# Nanobody designs against a Eubacteriales carbohydrate-binding domain-containing protein

Target sequence: MAATEIKLQKVELNKGLTLSAAAALDQTDGAYVDFTGQDTKTVIILSGSGEATIKAGTGIQGVSDMTVTASANGTAVELDSGAFKITTGEHKGKVHITGASTIKVQAILLV

Starting nanobody, numbered sequentially along the chain: QVQLQESGGGLVQAGGSLRLSCAASGRTDSILIMAWFRQTPGKEREFVAAIILVIDHPLYADSVKGRLTISRGNAKNTVSLQMNVLKPDDTAVYYCAAQTFDSATGFDYWGQGTQVTVSS

Backbone model:
Amino acid sequence: MAATEIKLQKVELNKGLTLSAAAALDQTDGAYVDFTGQDTKTVIILSGSGEATIKAGTGIQGVSDMTVTASANGTAVELDSGAFKITTGEHKGKVHITGASTIKVQAILLV
Amino acid sequence: QVQLQESGGGLVQAGGSLRLSCAASGRTDSILIMAWFRQTPGKEREFVAAIILVIDHPLYADSVKGRLTISRGNAKNTVSLQMNVLKPDDTAVYYCAAQTFDSATGFDYWGQGTQVTVSS
């Protein structure tokens, strides 16, 4: 089973925001949200139900995993992605989210 | 299924103000974004403003920035568009639209529109 890959969806000026459908977490491997090159103005939205874990990144000591409860209306999490971003390897620049496949994820880059 | 109903349109003199409202019903817990578009006859619909509901974050077209304000309304599942310093160029049918978490390609739900006419 492979983790779900989530791309940031940028706000387009004068056209509003069009989002792809929310994607479910893989029940074993979760999802990786690609924050490559982006540290601020990002929002993760967790919909559906269940508790998600946003894994602490590898670049800043003293940061712990964050637990977030998904909700039908969506739960928004604004991250300082540097604290939660993976810094080396295959998933460099990504944030790892784990939890049940009843949780769906979208990511938005605000400008 | 989401249903959208606009209200608040009308005739106003240039420089005046109007407040549009859009009420959502049906599966309103699935709504991620509510937006306003406008259209004049013979032209394509034009984005005006949107609000990402979960974070209460407004977005505006450059042509209306500073004059129009989108916000959540007082009633549940309602958004408002406060329109100030109106110009004849703002004359259009204003449509409320919604995008849900499950929408594949953007705004799948549309109201029937409300006419705004700005006289010189």

All structures and binding outcomes here are computed predictions, with no experimental measurements behind them.

## Design 1: leucine 32 to valine, phenylalanine 101 to tryptophan

Our calculations indicated that Val32 in CDR1 and Trp101 in CDR3 together disfavored complex formation. Leu32 had rested on target Leu19, while Phe101 had packed against target Ile45, Ser47, Asn73 and Gly74 and made a backbone hydrogen bond with Ala22. The variant could not be placed reliably, perhaps because tryptophan was too large for that site. The starting nanobody remained the working design.

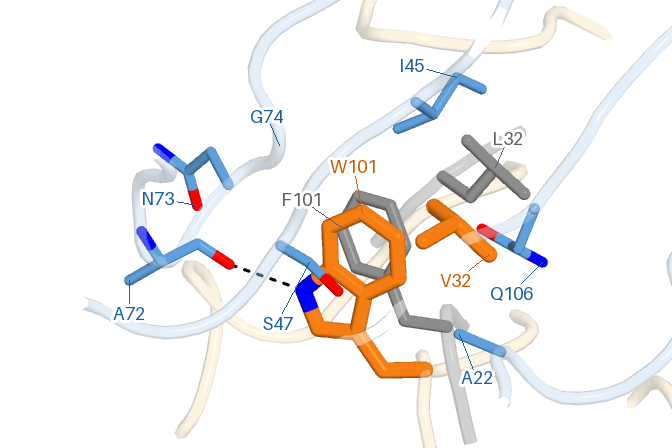
Trp101 and Val32 near target Ala22, Ile45, Ser47 and Asn73, with old side chains gray, new ones orange and target residues blue. Each close-up shows one of several predicted models, with close polar atoms joined by dashes; the discussion ignores those that don't recur across predictions.

## Design 2: aspartate 29 to glutamate, serine 30 to glycine

With Glu29 and Gly30 in CDR1, affinity was predicted to rise. Asp29 had only grazed target Ala72 and Asn73, and Ser30 had made no stable contact. The longer glutamate packed on Ala72, and the Gly30 backbone hydrogen-bonded to Asn73, possibly helped by glycine's flexibility. Although binder Leu32 loosened from target Leu19, this became the working design.

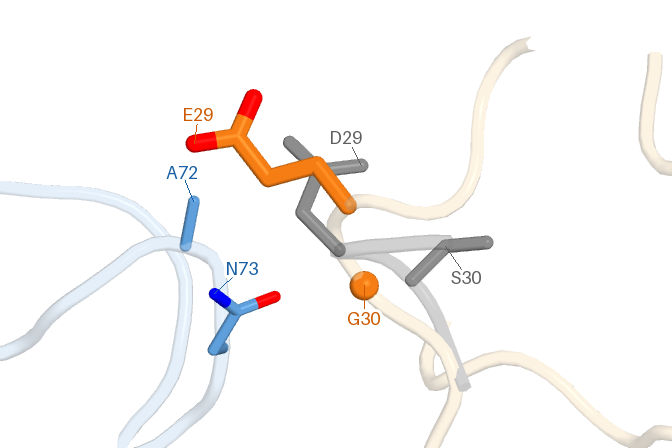
Glu29 and Gly30 with target Ala72 and Asn73.

## Design 3: glutamine 99 to tryptophan, aspartate 102 to tryptophan

Carrying Trp99 and Trp102 in CDR3, the binder held the target far less firmly in the model. Gln99 had hydrogen-bonded to the backbone of target Leu19, and Asp102 had formed a salt bridge with target Lys104. No dependable pose emerged, plausibly because bulky, uncharged rings could not replace those polar contacts. Neither substitution was kept.

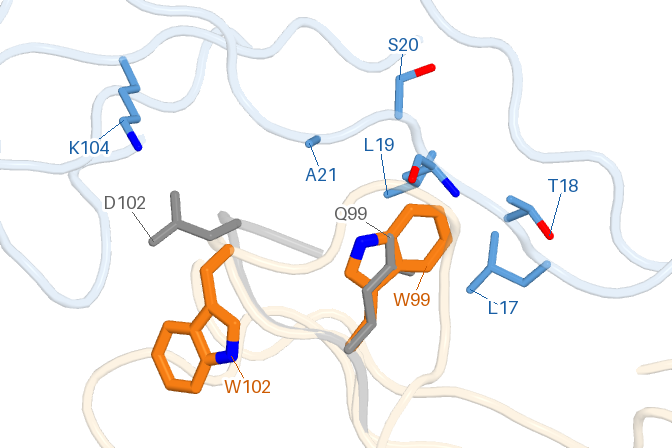
Trp99 and Trp102, overlaid on the earlier pose, near target Leu19 and Lys104.

## Design 4: leucine 32 to isoleucine, histidine 57 to tyrosine

Against the working design, the Ile32/Tyr57 variant won on predicted affinity. Where Leu32 had merely brushed the target, Ile32 packed on its hydrophobic Leu19 and Ile45. In CDR2, Tyr57 kept histidine's packing on target Leu110 and added a hydrogen bond to the Val111 backbone, probably through its longer reach.

Elsewhere, binder Ile52 and Gln99 gained contacts with target Leu17, and binder Phe47 with target Lys15, while binder Val54 and Leu59 lost target Gly74 and Leu13, respectively. Both substitutions were carried forward.

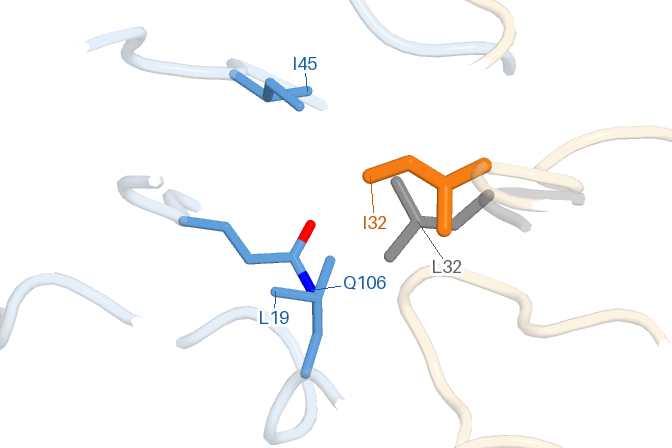
Ile32 with target Leu19, Ile45 and Gln106.

## Design 5: isoleucine 32 to histidine, aspartate 102 to asparagine

With His32 and Asn102 introduced, computed affinity fell sharply. Histidine brought a polar ring to where Ile32 had met target Leu19 and Ile45, and asparagine removed the charge that had paired with target Lys104. Either could explain why the binding geometry became uncertain. The working design stood.

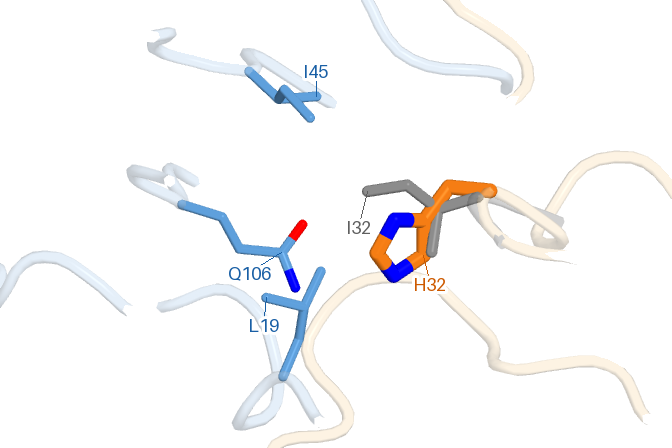
His32, overlaid on the earlier pose, near target Leu19, Ile45 and Gln106.

## Design 6: phenylalanine 101 to leucine, phenylalanine 107 to tyrosine

In the variant with Leu101 and Tyr107, both in CDR3, predicted recognition of the target was poorer. Leu101 retained the backbone hydrogen bond to target Ala22 and the packing on Ser47, but traded packing on Ala22 for Asn73. Tyr107 hydrogen-bonded to the backbone of target Leu17, which Phe107 had hardly reached. Losing the flat ring at 101 may have outweighed that new bond, and the pair was dropped.

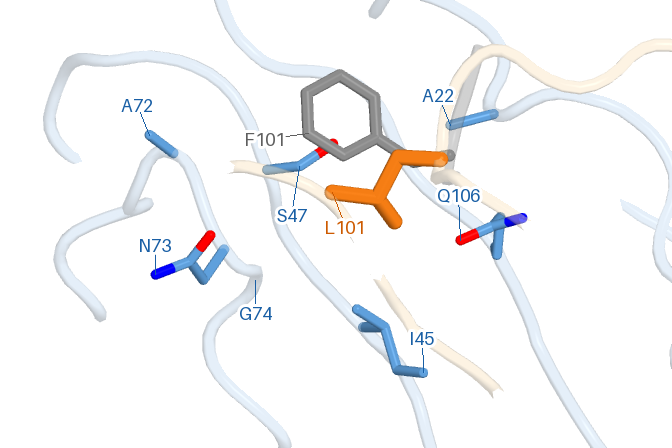
Leu101 among target Ala22, Ile45, Ser47 and Asn73.

## Design 7: serine 103 to tyrosine, threonine 105 to isoleucine

Our calculations indicated that Tyr103 and Ile105 in CDR3 disfavored binding. Tyr103 packed on target Ala21 but lost the backbone hydrogen bond that Ser103 had made with it. Ile105, like threonine, only skimmed target Thr18. Binder Ile32 also lost target Ile45, and binder Gln99 lost its bond to target Leu17, suggesting that the added bulk shifted the loops. Neither was retained.

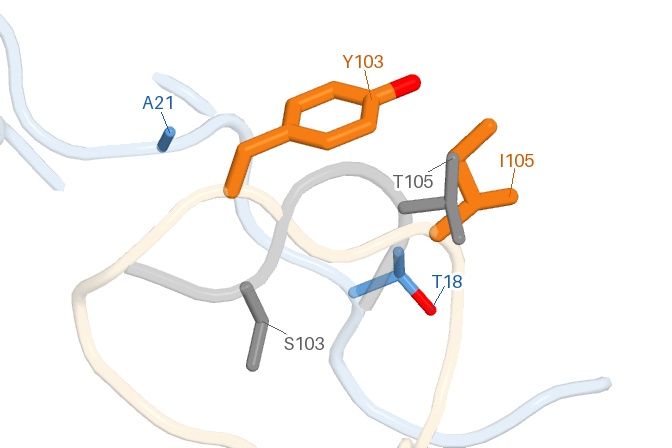
Tyr103 and Ile105 with target Thr18 and Ala21.

## Design 8: phenylalanine 101 to valine, glycine 106 to tyrosine

With Val101 and Tyr106 in CDR3, affinity was expected to drop steeply. Valine was probably too short to cover target Ala22 and Ser47 as Phe101 had, and tyrosine may have crowded the spot where Gly106 lay lightly against target Thr18 and Leu19. Without a trustworthy pose, both explanations stayed tentative. The working design was unchanged.

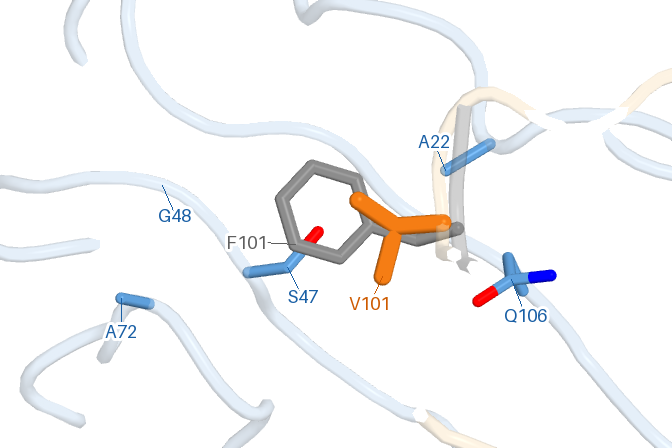
Val101 near target Ala22, Ser47 and Gln106.

## Design 9: tyrosine 57 to glutamine, phenylalanine 107 to leucine

Given Gln57 and Leu107, the modelled binder held the target much less firmly, and its placement was unresolved. Phe107 had scarcely met target Leu17, whereas Tyr57 had packed on target Leu110 and hydrogen-bonded to Val111. Losing the tyrosine therefore seemed the likelier cause, though it was not tested alone. Both substitutions were discarded.

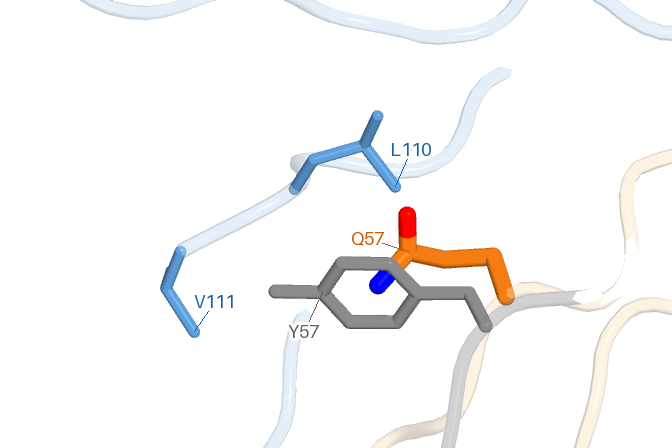
Gln57 near target Leu110 and Val111.

## Design 10: isoleucine 33 to valine, isoleucine 52 to threonine

Against the working design, the Val33/Thr52 variant lost heavily on predicted affinity. Ile33 in CDR1 had packed on target Leu17 and Leu19, and Ile52 in CDR2 on target Leu17 and Ile108. Shortening both and adding a hydroxyl probably weakened this hydrophobic cluster, although no reliable structure showed how. The isoleucines stayed.

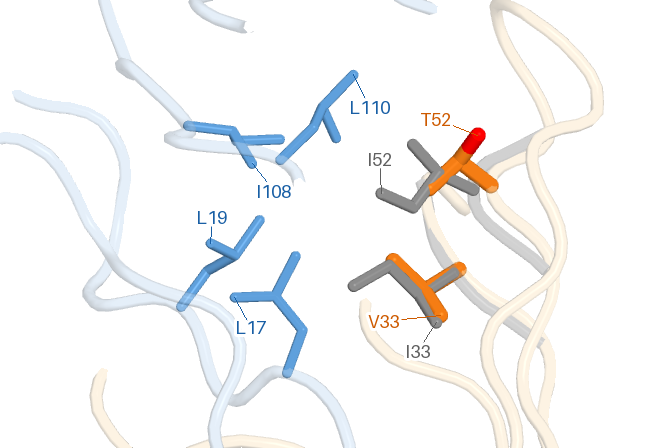
Val33 and Thr52, overlaid on the earlier pose, near target Leu17, Leu19 and Ile108.

## Design 11: isoleucine 31 to threonine, isoleucine 55 to valine

With Thr31 in CDR1 and Val55 in CDR2, computed affinity held roughly steady. Neither residue at 31 made lasting contact with the target. Ile55 had packed on target Val43 and Leu110, whereas Val55 only grazed Val43 and Ala76. The contacts did not explain why that loss cost so little. The working design was kept.

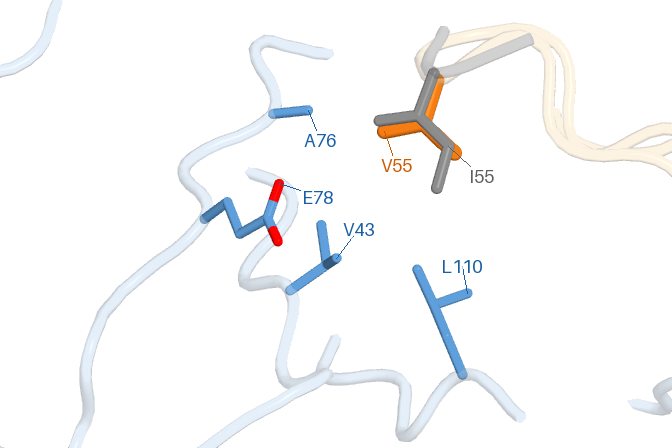
Val55 near target Val43, Ala76 and Leu110.

## Design 12: valine 54 to leucine, tyrosine 57 to valine

In the variant with Leu54 and Val57 in CDR2, predicted recognition was far poorer, with no convincing pose. Val54 had fitted against target Ile45 and Ala76, where leucine may have been too long. Valine at 57 lacked the reach and hydroxyl with which tyrosine had engaged target Leu110 and Val111. Neither went forward.

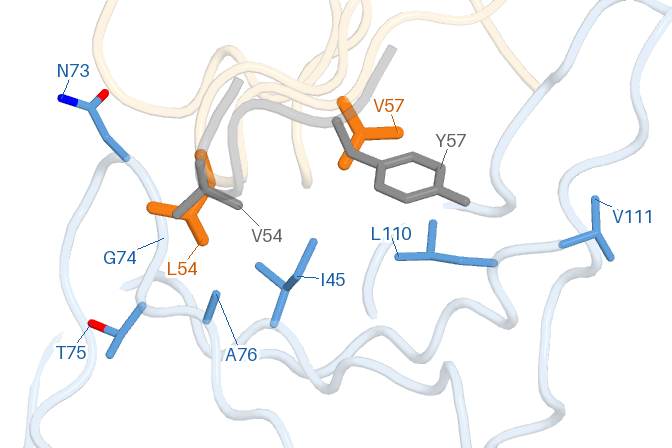
Leu54 and Val57 near target Ile45, Ala76, Leu110 and Val111.

## Design 13: isoleucine 32 to alanine, phenylalanine 107 to tyrosine

Our calculations indicated that Ala32 and Tyr107 together favored complex formation. Ala32 gave up isoleucine's packing on target Leu19 and Ile45, keeping only a glancing contact with Leu19, so a large side chain was apparently unnecessary there. Tyr107 again made the hydrogen bond to the target Leu17 backbone that phenylalanine could not. That bond may have driven the gain, which would point to Leu101 as the liability in design 6. This became the working design.

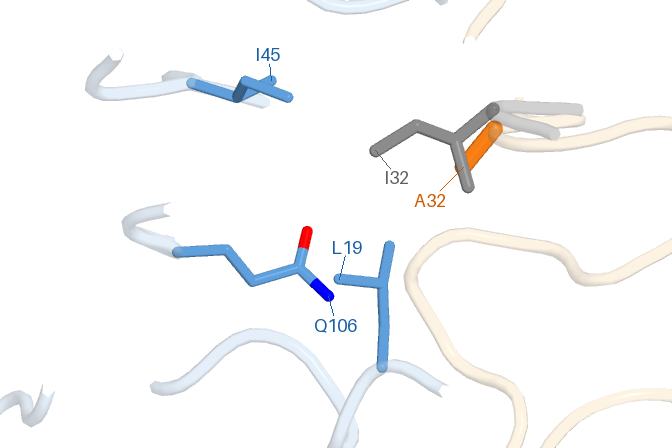
Ala32 with target Leu19, Ile45 and Gln106.

## Design 14: isoleucine 33 to valine, phenylalanine 101 to serine

With Val33 and Ser101, affinity was predicted to fall a long way. Val33 still packed on target Leu17 and Leu19. Ser101 kept the backbone hydrogen bond to target Ala22 but lost all the ring's packing on Ile45, Ser47, Asn73 and Gly74, the likelier source of the decline. New packing by binder Leu59, Gln99 and Tyr107 on target Leu17 or Leu19 did not compensate, and the pair was set aside.

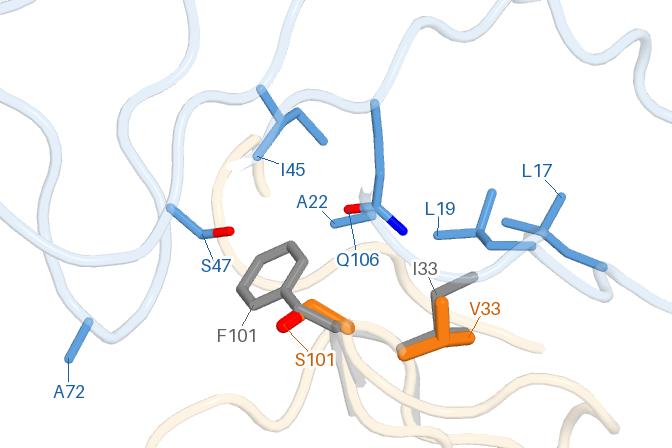
Ser101 and Val33 with target Leu17, Leu19, Ala22, Ile45 and Ser47.

## Design 15: glutamate 29 to threonine, tyrosine 107 to isoleucine

Bearing Thr29 and Ile107, the binder held the target less firmly in the model. The shorter Thr29 only brushed target Ala72, where glutamate had packed. Ile107, lacking a hydroxyl, lost the bond to target Leu17 and just grazed Thr18. Binder Ile52, Leu59 and Asp62 also lost contacts with target Leu17, Gly16 and Asn14, respectively, suggesting wider loosening along that loop. The working design stood.

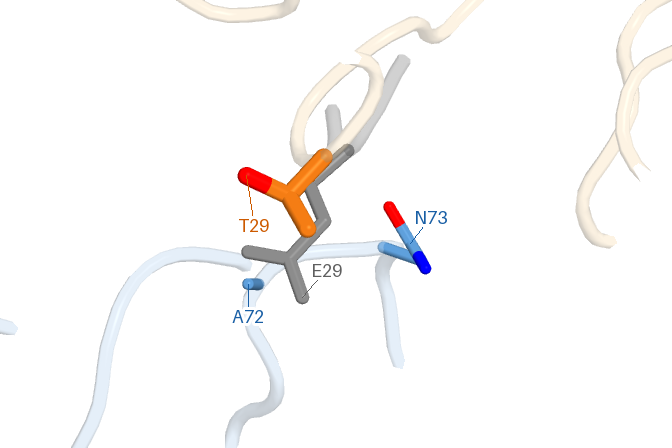
Thr29 with target Ala72 and Asn73.

## Design 16: isoleucine 33 to proline, tyrosine 107 to valine

Against the working design, the Pro33/Val107 variant lost by a wide margin on predicted affinity and could not be positioned with confidence. Proline may have distorted CDR1 where Ile33 had packed on target Leu17 and Leu19, and valine could not supply tyrosine's hydrogen bond to the Leu17 backbone. Neither was adopted.

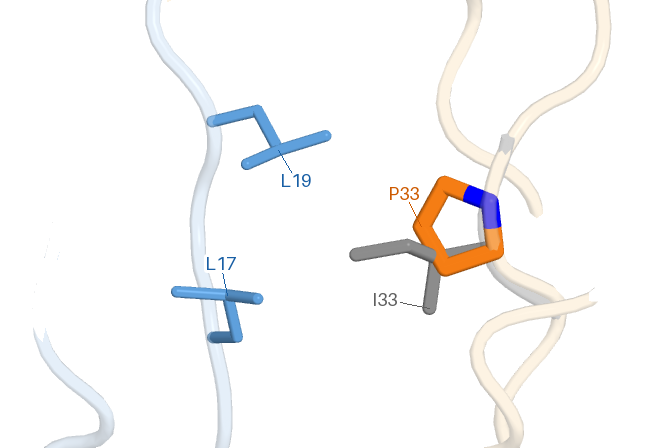
Pro33, overlaid on the earlier pose, near target Leu17 and Leu19.

## The final design

Design 13 was the best overall, differing from the start by Glu29, Gly30, Ala32, Tyr57 and Tyr107. It was predicted to bind far better than the starting nanobody, with moderate confidence in the interface.

Final sequence: QVQLQESGGGLVQAGGSLRLSCAASGRTEGIAIMAWFRQTPGKEREFVAAIILVIDYPLYADSVKGRLTISRGNAKNTVSLQMNVLKPDDTAVYYCAAQTFDSATGYDYWGQGTQVTVSS

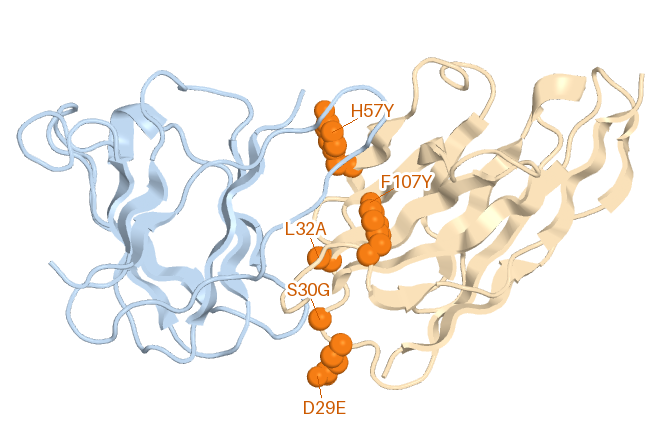
The final complex, with the target pale blue, the binder pale orange and side chains differing from the start as orange spheres.

## What the target wants from a binder

Substitutions always came in pairs, so single-position preferences were inferences. The predictions favored phenylalanine at binder position 101, against target Ile45, Ser47, Asn73 and Gly74; every design that replaced it fared worse. They also favored aliphatic side chains on the target's hydrophobic surface: binder Ile33 and Ile52 on target Leu17, Leu19 and Ile108, and binder Val54 on target Ile45 and Ala76.

Among polar contacts, the predictions favored binder Tyr57 and Tyr107 bonding to the target backbone at Val111 and Leu17, binder Gln99 bonding to that of Leu17 and Leu19, and binder Asp102 pairing with target Lys104. Binder Glu29 and Gly30 suited target Ala72 and Asn73. Framework Phe47 and Asp62 met the target's Asn14 to Gly16 stretch but were never varied.

Binder positions 31, 32 and 55 tolerated smaller side chains. The predictions argued against new bulk at 99, 102, 103 and 106, removing the charge at 102, polar residues or proline in the hydrophobic cluster, and giving up either tyrosine.